Engineer: The target is cytidine deaminase from Mollicutes, with this sequence: MSKLNQEEVYAELKKLKENAYVPYSKFKVSCIIYLKNGIKVFGVNVENAAYNPTICAERTALSQLITQGYNKNDIEMIALYTDSNKFGSPCGTCRQTLSELVFENQSIWVYNNKEFLGCYTVKDFLPYSFSFENLT

The starting minibinder is: DPIYEALRRLFSPGADEAVARRLADELDPEEFHFVVSYAYEAIEELHAEGRLSAAERERKLRLVPALMRYYAAALERQQ

A model of the two together, with the target as the first chain:
């Protein structure tokens, strides 16, 4: 597989995010899963104000990955974009889905609306899982 | 953590649409995005654990869409 280029990945994420359905927040998120075989799997966040949960970009992309017959062994890299202008706030709502469907050491490239924020792993996000124990 | 504190307020025993309305004025778009996502996860997890009754689950499921509608309206007022 060709080496992935940070600027080209950013351009793809910015184009994809325009497909996000975000009438409530206007906060766009896009995700591209780059497979070892060169295939790309796309996801954007999809909001709704019904009893059904909003579907995050990562879950959208991971659902398509599985639907297309791939799994965590096929993933080269996961790229994530958010409309944030802040540093260090890629608090993904899909951490549990990522931990289920992706290896802990899987490389994730994170971008915001200004720049590339860095290369992380799924494990880097796991220590900050929310505990719901004290909500009630 | 403003996301966690917003969730705590939304899940307080007396929380109603007034809490949702106030949160809509306080949250930025990124915070709102995560609050809504975590709220759905928390509702189903707490219910599965027996910490929310079916009635309480139903009320919280109505409250999250209300928060979303109030948030969209709040954004429009800022324009």
């Amino acid at each position: 597989m060709s080496k992935l280029n940070q600027e080209e990945v950013y351009a793809e994420l910015k184009k994809l995010k325009e497909n996000a359905y975000v009438p409530y927040s206007k906060f766009k998120v896009s995700c591209i899963i780059y497979l070892k075989n060169g295939i790309k799997v796309f996801g954007v966040n999809v909001e709704n104000a019904a009893y059904n949960p909003t579907i995050c970009a990562e879950r959208t992309a991971l659902s398509q990955l599985i639907t297309q017959g791939y799994n965590k062994n096929d993933i080269e890299m996961i790229a994530l974009y958010t409309d944030s202008n802040k540093f260090g706030s890629p608090c993904g709502t899909c951490r549990q889905t990522l931990s289920e469907l992706v290896f802990e050491n899987q490389s994730i490239w994170v971008y915001n609306n200004k720049e590339f924020l860095g290369c992380y792993t799924v494990k880097d996000f796991l220590p900050y899982s929310f505990s719901f124990e004290n909500l009630t | 953590d403003p996301i966690y504190e917003a969730l705590r307020r939304l899940f307080s025993p007396g929380a109603d649409e007034a809490v949702a309305r106030r949160l809509a004025d306080e949250l930025d778009p990124e915070e709102f995005h995560f609050v809504v996502s975590y709220a759905y996860e928390a509702i189903e997890e707490l219910h599965a654990e027996g910490r929310l009754s079916a009635a309480e689950r139903e009320r919280k499921l109505r409250l999250v869409p209300a928060l979303m509608r109030y948030y969209a309206a709040a954004l429009e007022r800022q324009q």

Analyst: All structures and outcomes here are computed predictions, and none is an experimental measurement.

Engineer: The first binder mutant carries R8→K, P29→N, H33→Y and A72→K. Originally, R8 grazes target L135, P29 and H33 rest on target F27, and A72 meets target Y24. What happens?

Analyst: Predicted affinity increases, and this becomes the template for further mutations. K8 settles against target L135, N29 keeps target F27, Y33 adds target V29, and K72 adds target P23. The larger side chains at 33 and 72 may cover more surface, but no single mutation can be credited.

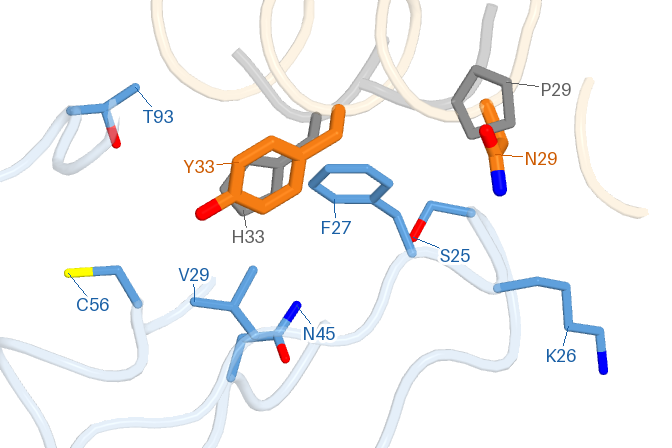
H33→Y and P29→N near target F27 and V29, with old side chains gray, new ones orange and target residues blue. The close-ups each come from a single predicted structure, whose polar contacts are dashed; only those that persist from model to model count as bonds in the text.

Engineer: What about P65→Q, M68→Y and K72→L? P65 lies along target A49 to Y51, while M68 and K72 share target Y24.

Analyst: They are predicted to be harmful. Y68 hydrogen-bonds to the target's N48 backbone, but both it and Q65 leave target A49. The new bond may not repay the lost packing.

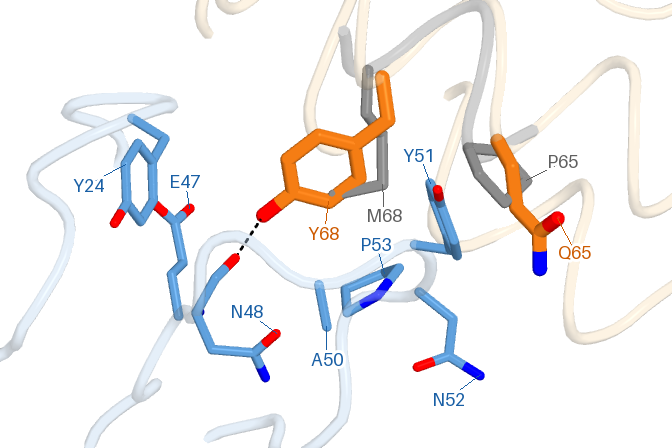
M68→Y and P65→Q near target N48, Y51 and P53, with the old binder laid onto the new pose.

Engineer: And Y4→E, R69→M and K72→L? Y4 touches target F130 and L135, R69 skims target Y24 and A49, and K72 meets target P23 and Y24.

Analyst: Predicted affinity decreases. E4 loses target L135, M69 has no steady partner, and L72 keeps only target Y24. A carboxylate probably suits the greasy patch beside position 4 less than a ring does.

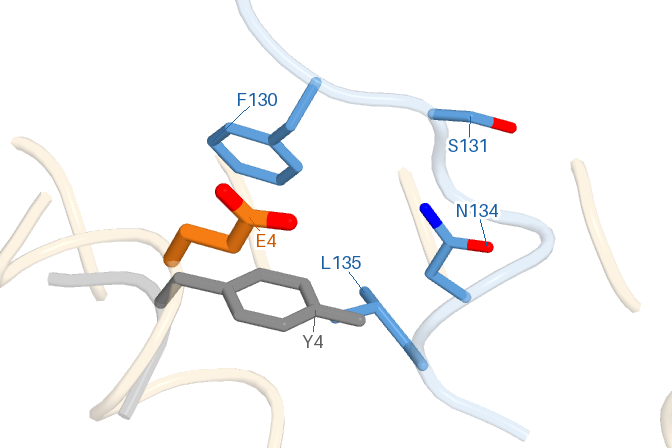
Y4→E beside target F130 and L135.

Engineer: Next come F34→D, E41→D, L61→K and K72→G. The old residues touch target T93, F132, Y51 (lightly) and Y24, respectively.

Analyst: The set is predicted to be severely deleterious. No reliable binding arrangement emerges, so there are no new contacts to interpret. Burying a charge where F34 sat is one possible cause.

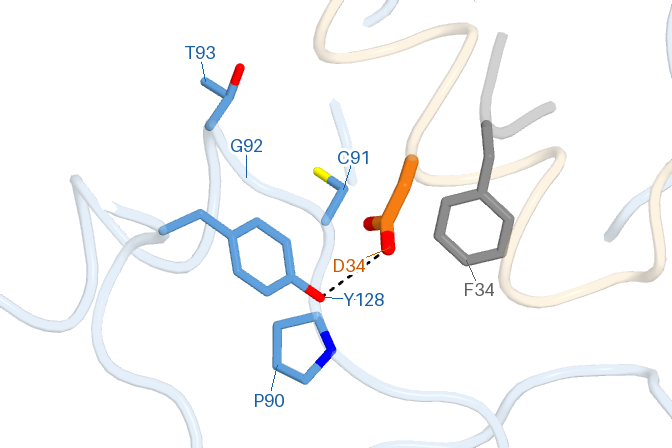
F34→D near target C91, G92 and T93.

Engineer: How about R22→E, F32→V, Y71→H and K72→A? R22 has no lasting contact, and the others line target P23 to S25.

Analyst: These are predicted to be neutral, so the template stays. V32 only brushes target S25, while H71 keeps it and A72 retains target Y24. This edge seems to tolerate smaller side chains.

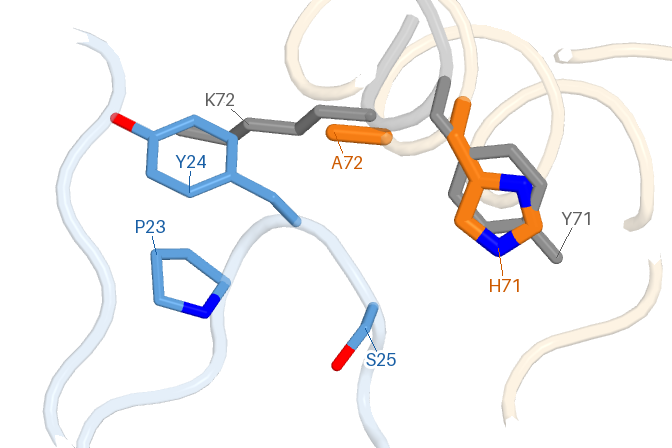
K72→A and Y71→H beside target P23, Y24 and S25.

Engineer: Binder F34 and S37 both lean on target T93. What do F34→Y and S37→I do?

Analyst: The pair is predicted to stabilize the complex and joins the template. Y34 lies across target C91 to T93 and hydrogen-bonds to the G92 backbone there, while I37 meets target T54. Plausibly, tyrosine adds a polar anchor without giving up its ring, and isoleucine fills space that serine left open.

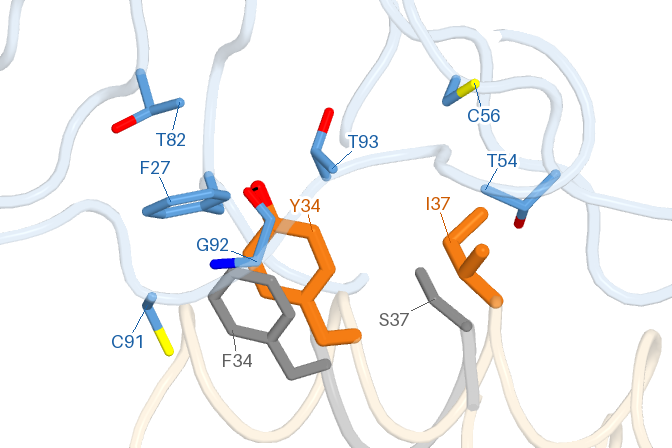
F34→Y and S37→I near target T54, C91, G92 and T93.

Engineer: Then Y40→Q, A42→K and K72→N, at positions touching target P53, F132 and Y24, respectively?

Analyst: Predicted affinity decreases. Those contacts survive, and Q40 bonds to the target's T54 backbone, but binder Y4 and L7 lose target L135. A long, charged K42 may disturb that hydrophobic cluster.

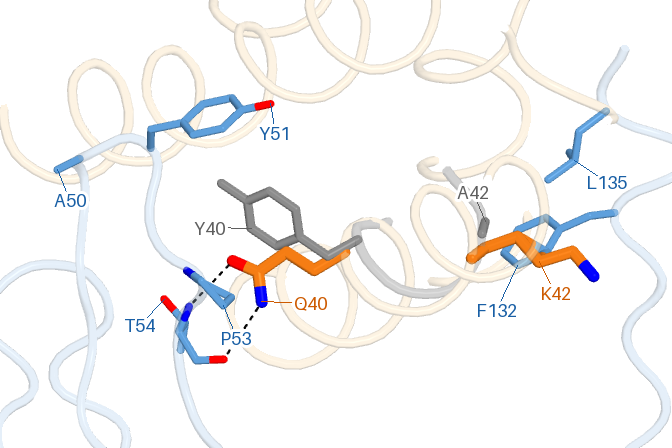
Y40→Q and A42→K near target P53, T54, F132 and L135.

Engineer: Consider N29→S, Y33→L, R69→E and L75→T. N29 bonds to the target's S25 backbone, Y33 touches target F27, V29, N45 and C56, and the other two graze target Y24.

Analyst: This mutant is predicted to be very harmful, and its placement on the target is uncertain. Leucine may fail to fill the space around Y33, though the other mutations could contribute.

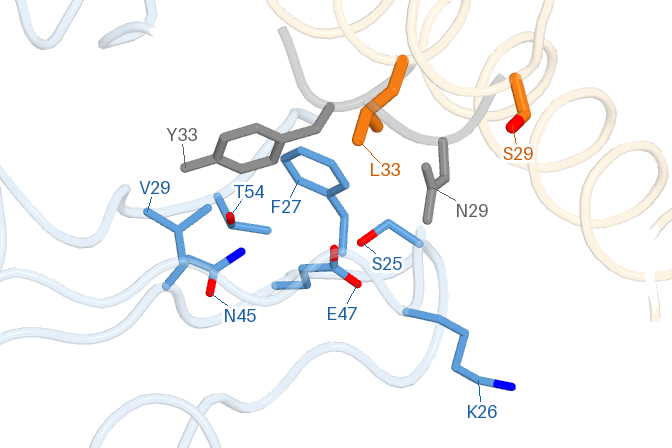
Y33→L and N29→S near target S25, F27, V29 and N45.

Engineer: What of D1→S, I37→V, P65→Q and Y71→R? Their present partners are target F130, T54, A49 and S25, in that order.

Analyst: Together they are predicted to destabilize the complex. S1 loses contact, V37 shifts to target C91, Q65 bonds to the target's A49 backbone, and R71 moves to target Y24. Lost packing on target T54 may matter, as may a broken salt bridge between binder D28 and target K86.

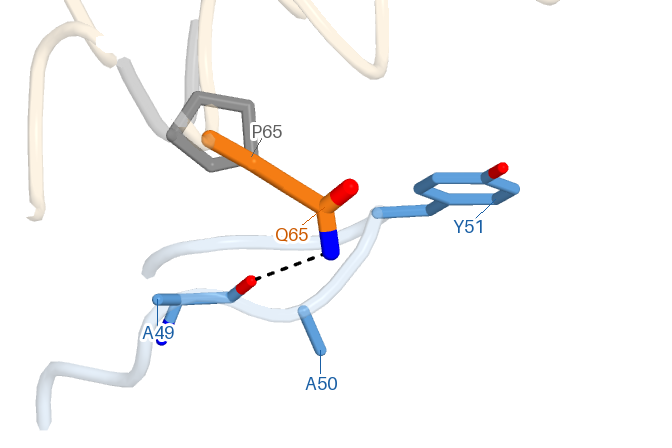
P65→Q beside target A49, A50 and Y51.

Engineer: Suppose the mutations are Y4→E, A42→G, E45→Y and P65→Q. Y4 covers target F130 and L135, A42 and E45 touch target F132, and P65 meets target A49.

Analyst: That combination is predicted to be deleterious. Y45 bonds to target E133 and Q65 to the target's A49 backbone, but E4 loses target L135 and G42 hardly reaches target F132. Thinner hydrophobic packing probably outweighs the new bonds, and glycine can also loosen a helix.

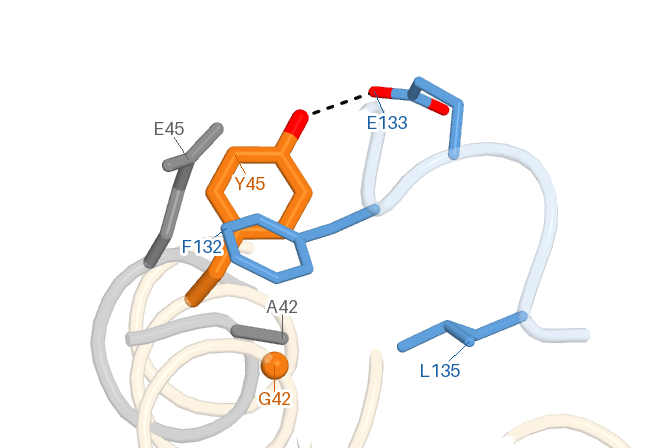
E45→Y and A42→G near target F132, E133 and L135.

Engineer: And N29→L, E41→D and E58→D? N29 and E58 hydrogen-bond to target S25 and Y51, respectively, and E41 lies against target Q96 and F132.

Analyst: Predicted affinity decreases sharply, leaving no trustworthy model of the complex. Aspartate keeps glutamate's charge but is one carbon shorter, so reach may matter. Leucine also lacks asparagine's hydrogen-bonding amide.

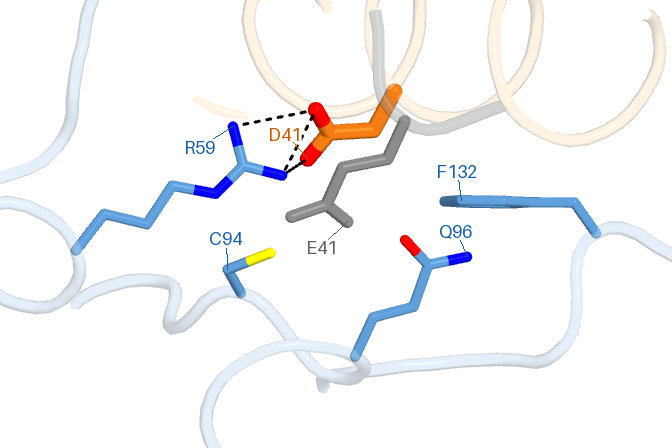
E41→D near target Q96 and F132.

Engineer: What follows from F32→Y and R69→K? F32 rests on target Y24 and S25, while R69 just brushes target Y24 and A49.

Analyst: Though conservative, they are predicted to be strongly harmful. The binder cannot be placed with confidence, so contacts offer no explanation. Perhaps the added hydroxyl has no room.

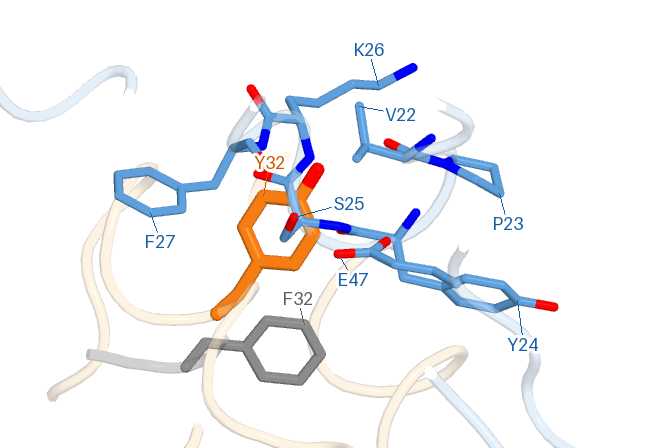
F32→Y near target Y24 and S25, with the mutant laid onto the template's pose.

Engineer: Now take N29→H, Y34→M and K72→Y. N29 and Y34 bond to the target backbone at S25 and G92, and K72 touches target Y24.

Analyst: They are predicted to destabilize the complex greatly, and its geometry is unresolved. Methionine has neither the ring nor the hydroxyl of Y34, which is a plausible cause but not an isolated one.

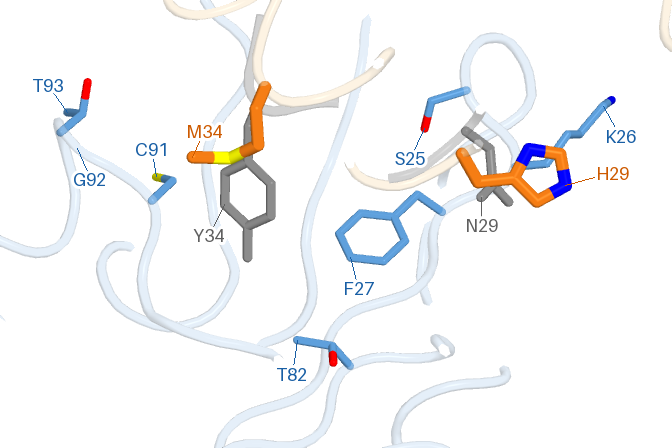
Y34→M and N29→H near target S25, F27, C91 and G92.

Engineer: How do V64→I, R69→L and Y71→R fare? V64 has no stable contact, R69 skims target Y24 and A49, and Y71 sits on target S25.

Analyst: They are predicted to be beneficial, and all three enter the template. I64 reaches target Y51 and P53, and L69 rests on target A49, while R71 only grazes target Y24. The added nonpolar packing is the likeliest explanation.

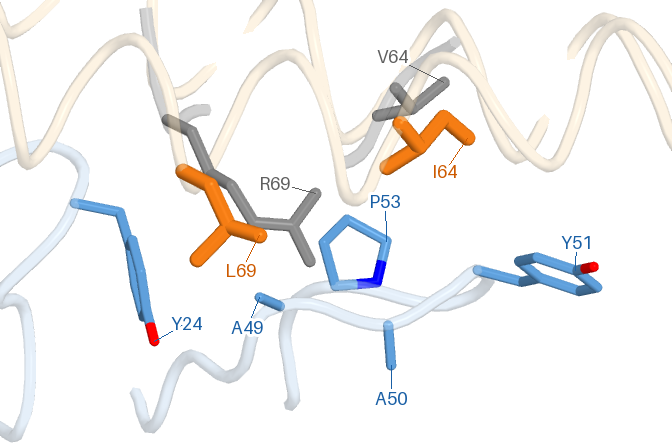
R69→L and V64→I near target A49, Y51 and P53.

Engineer: In this template, N29 touches target S25 and R62 touches target Y51. What about N29→Q and R62→M?

Analyst: Predicted affinity decreases. Q29 shifts to target K26, and M62 stays on target Y51, but binder E58 stops packing against that ring. Arginine may help hold E58 in place, one helical turn away.

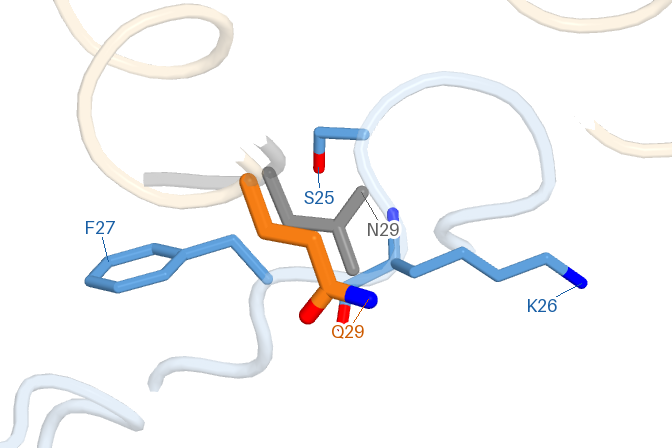
N29→Q beside target S25, K26 and F27.

Engineer: And E5→G, R59→Q, P65→Q and M68→R? E5 and R59 lack steady target partners, P65 spans target A49 to Y51, and M68 touches target Y24, A49 and P53.

Analyst: The mutant is predicted to be highly deleterious. R68 bonds to the target backbone at N48, A50 and N52, as Q65 does at A49. However, binder V36 and I37 lose target P53 and T54, suggesting that these polar bonds come at the expense of a snug fit.

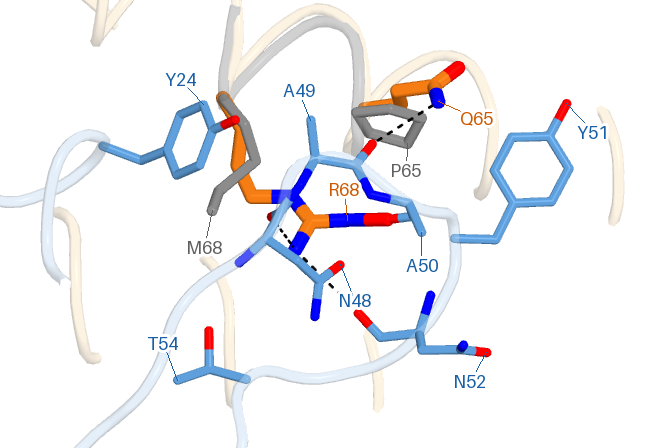
M68→R and P65→Q near target N48, A49, A50 and N52.

Engineer: K8→R, N29→P and I37→S restore starting residues. K8 brushes target L135, N29 meets target S25, and I37 touches target T54 and C91. What results?

Analyst: The reversal is predicted to be harmful. R8 bonds to the target's N134 backbone, P29 meets target K26 and F27, and S37 bonds to target Y51. Losing isoleucine's bulk may unsettle its neighbors, since binder Y40 also leaves target P53.

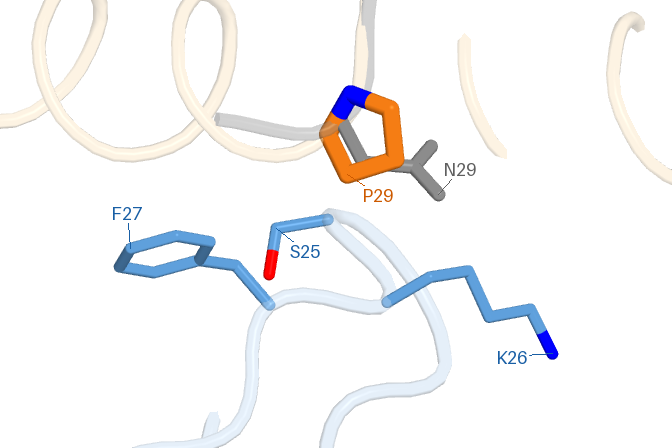
N29→P beside target S25, K26 and F27.

Engineer: What about S12→A and K72→L? S12 makes no consistent contact, and K72 lies on target Y24.

Analyst: Both together are predicted to be harmless, with no clear gain, so the template is unchanged. A12 remains unengaged and L72 keeps target Y24, suggesting that this contact needs no positive charge.

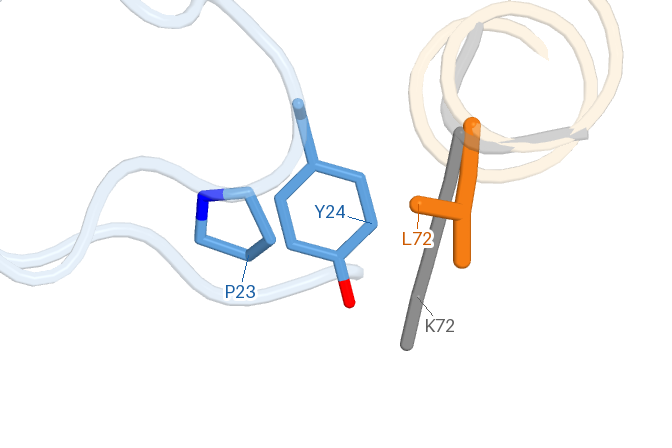
K72→L beside target P23 and Y24.

Engineer: And Y40→L with E41→N? Y40 covers target Y51 to P53, while E41 bonds to target G92 and T93 and touches target F132.

Analyst: Predicted affinity decreases steeply. L40 retains only target N52, and N41 only target F132. The smaller side chains probably cannot reproduce the ring's coverage or glutamate's hydrogen bonds.

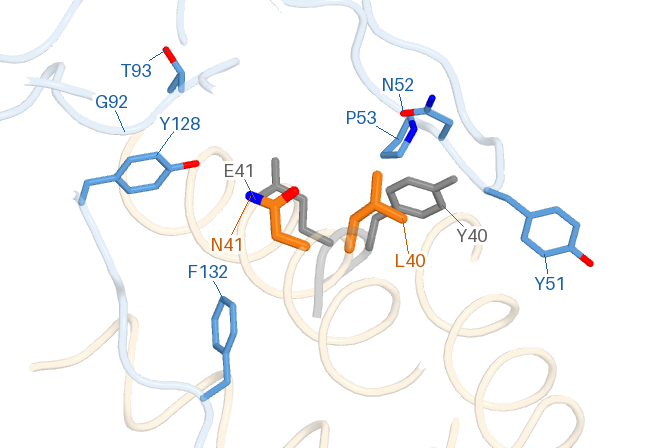
E41→N and Y40→L near target Y51, N52, P53, G92, T93 and F132.

Engineer: Which design is best overall?

Analyst: The template carrying R8→K, P29→N, H33→Y, F34→Y, S37→I, V64→I, R69→L, Y71→R and A72→K. Its predicted affinity is far above that of the start, and its interface is modelled with confidence.

Its sequence is: DPIYEALKRLFSPGADEAVARRLADELDNEEFYYVVIYAYEAIEELHAEGRLSAAERERKLRLIPALMLYRKAALERQQ

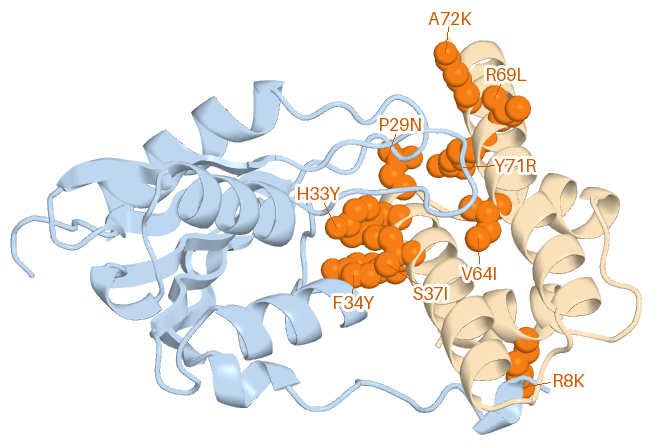
The final complex, with the target pale blue, the binder pale orange and side chains that differ from the start as orange spheres.

Engineer: What does this target want from a binder?

Analyst: Because the mutations come in groups, individual preferences are inferences. At the center, the predictions favor binder Y33 against target F27 and V29, Y34 within hydrogen-bonding reach of the target backbone, and I37 against target T54 and C91. Beside them, they favor an aromatic Y40 over target Y51 to P53, and a full-length E41 reaching target G92 and T93.

On the flanks, they favor hydrophobic packing. Binder Y4, L7, F11, Y38 and a small A42 cover target F130, F132 and L135, while binder I64, P65, M68 and L69 line the target loop from A49 to P53. Binder positions 71 and 72 appear more forgiving.

The predictions disfavor mutants that shorten E41, strip the ring from binder position 4, 33, 34 or 40, shrink I37, or pair F32→Y with R69→K. Mutants that swap P65 or M68 for hydrogen-bonding side chains also fare worse, so an added bond seems a poor trade for existing packing.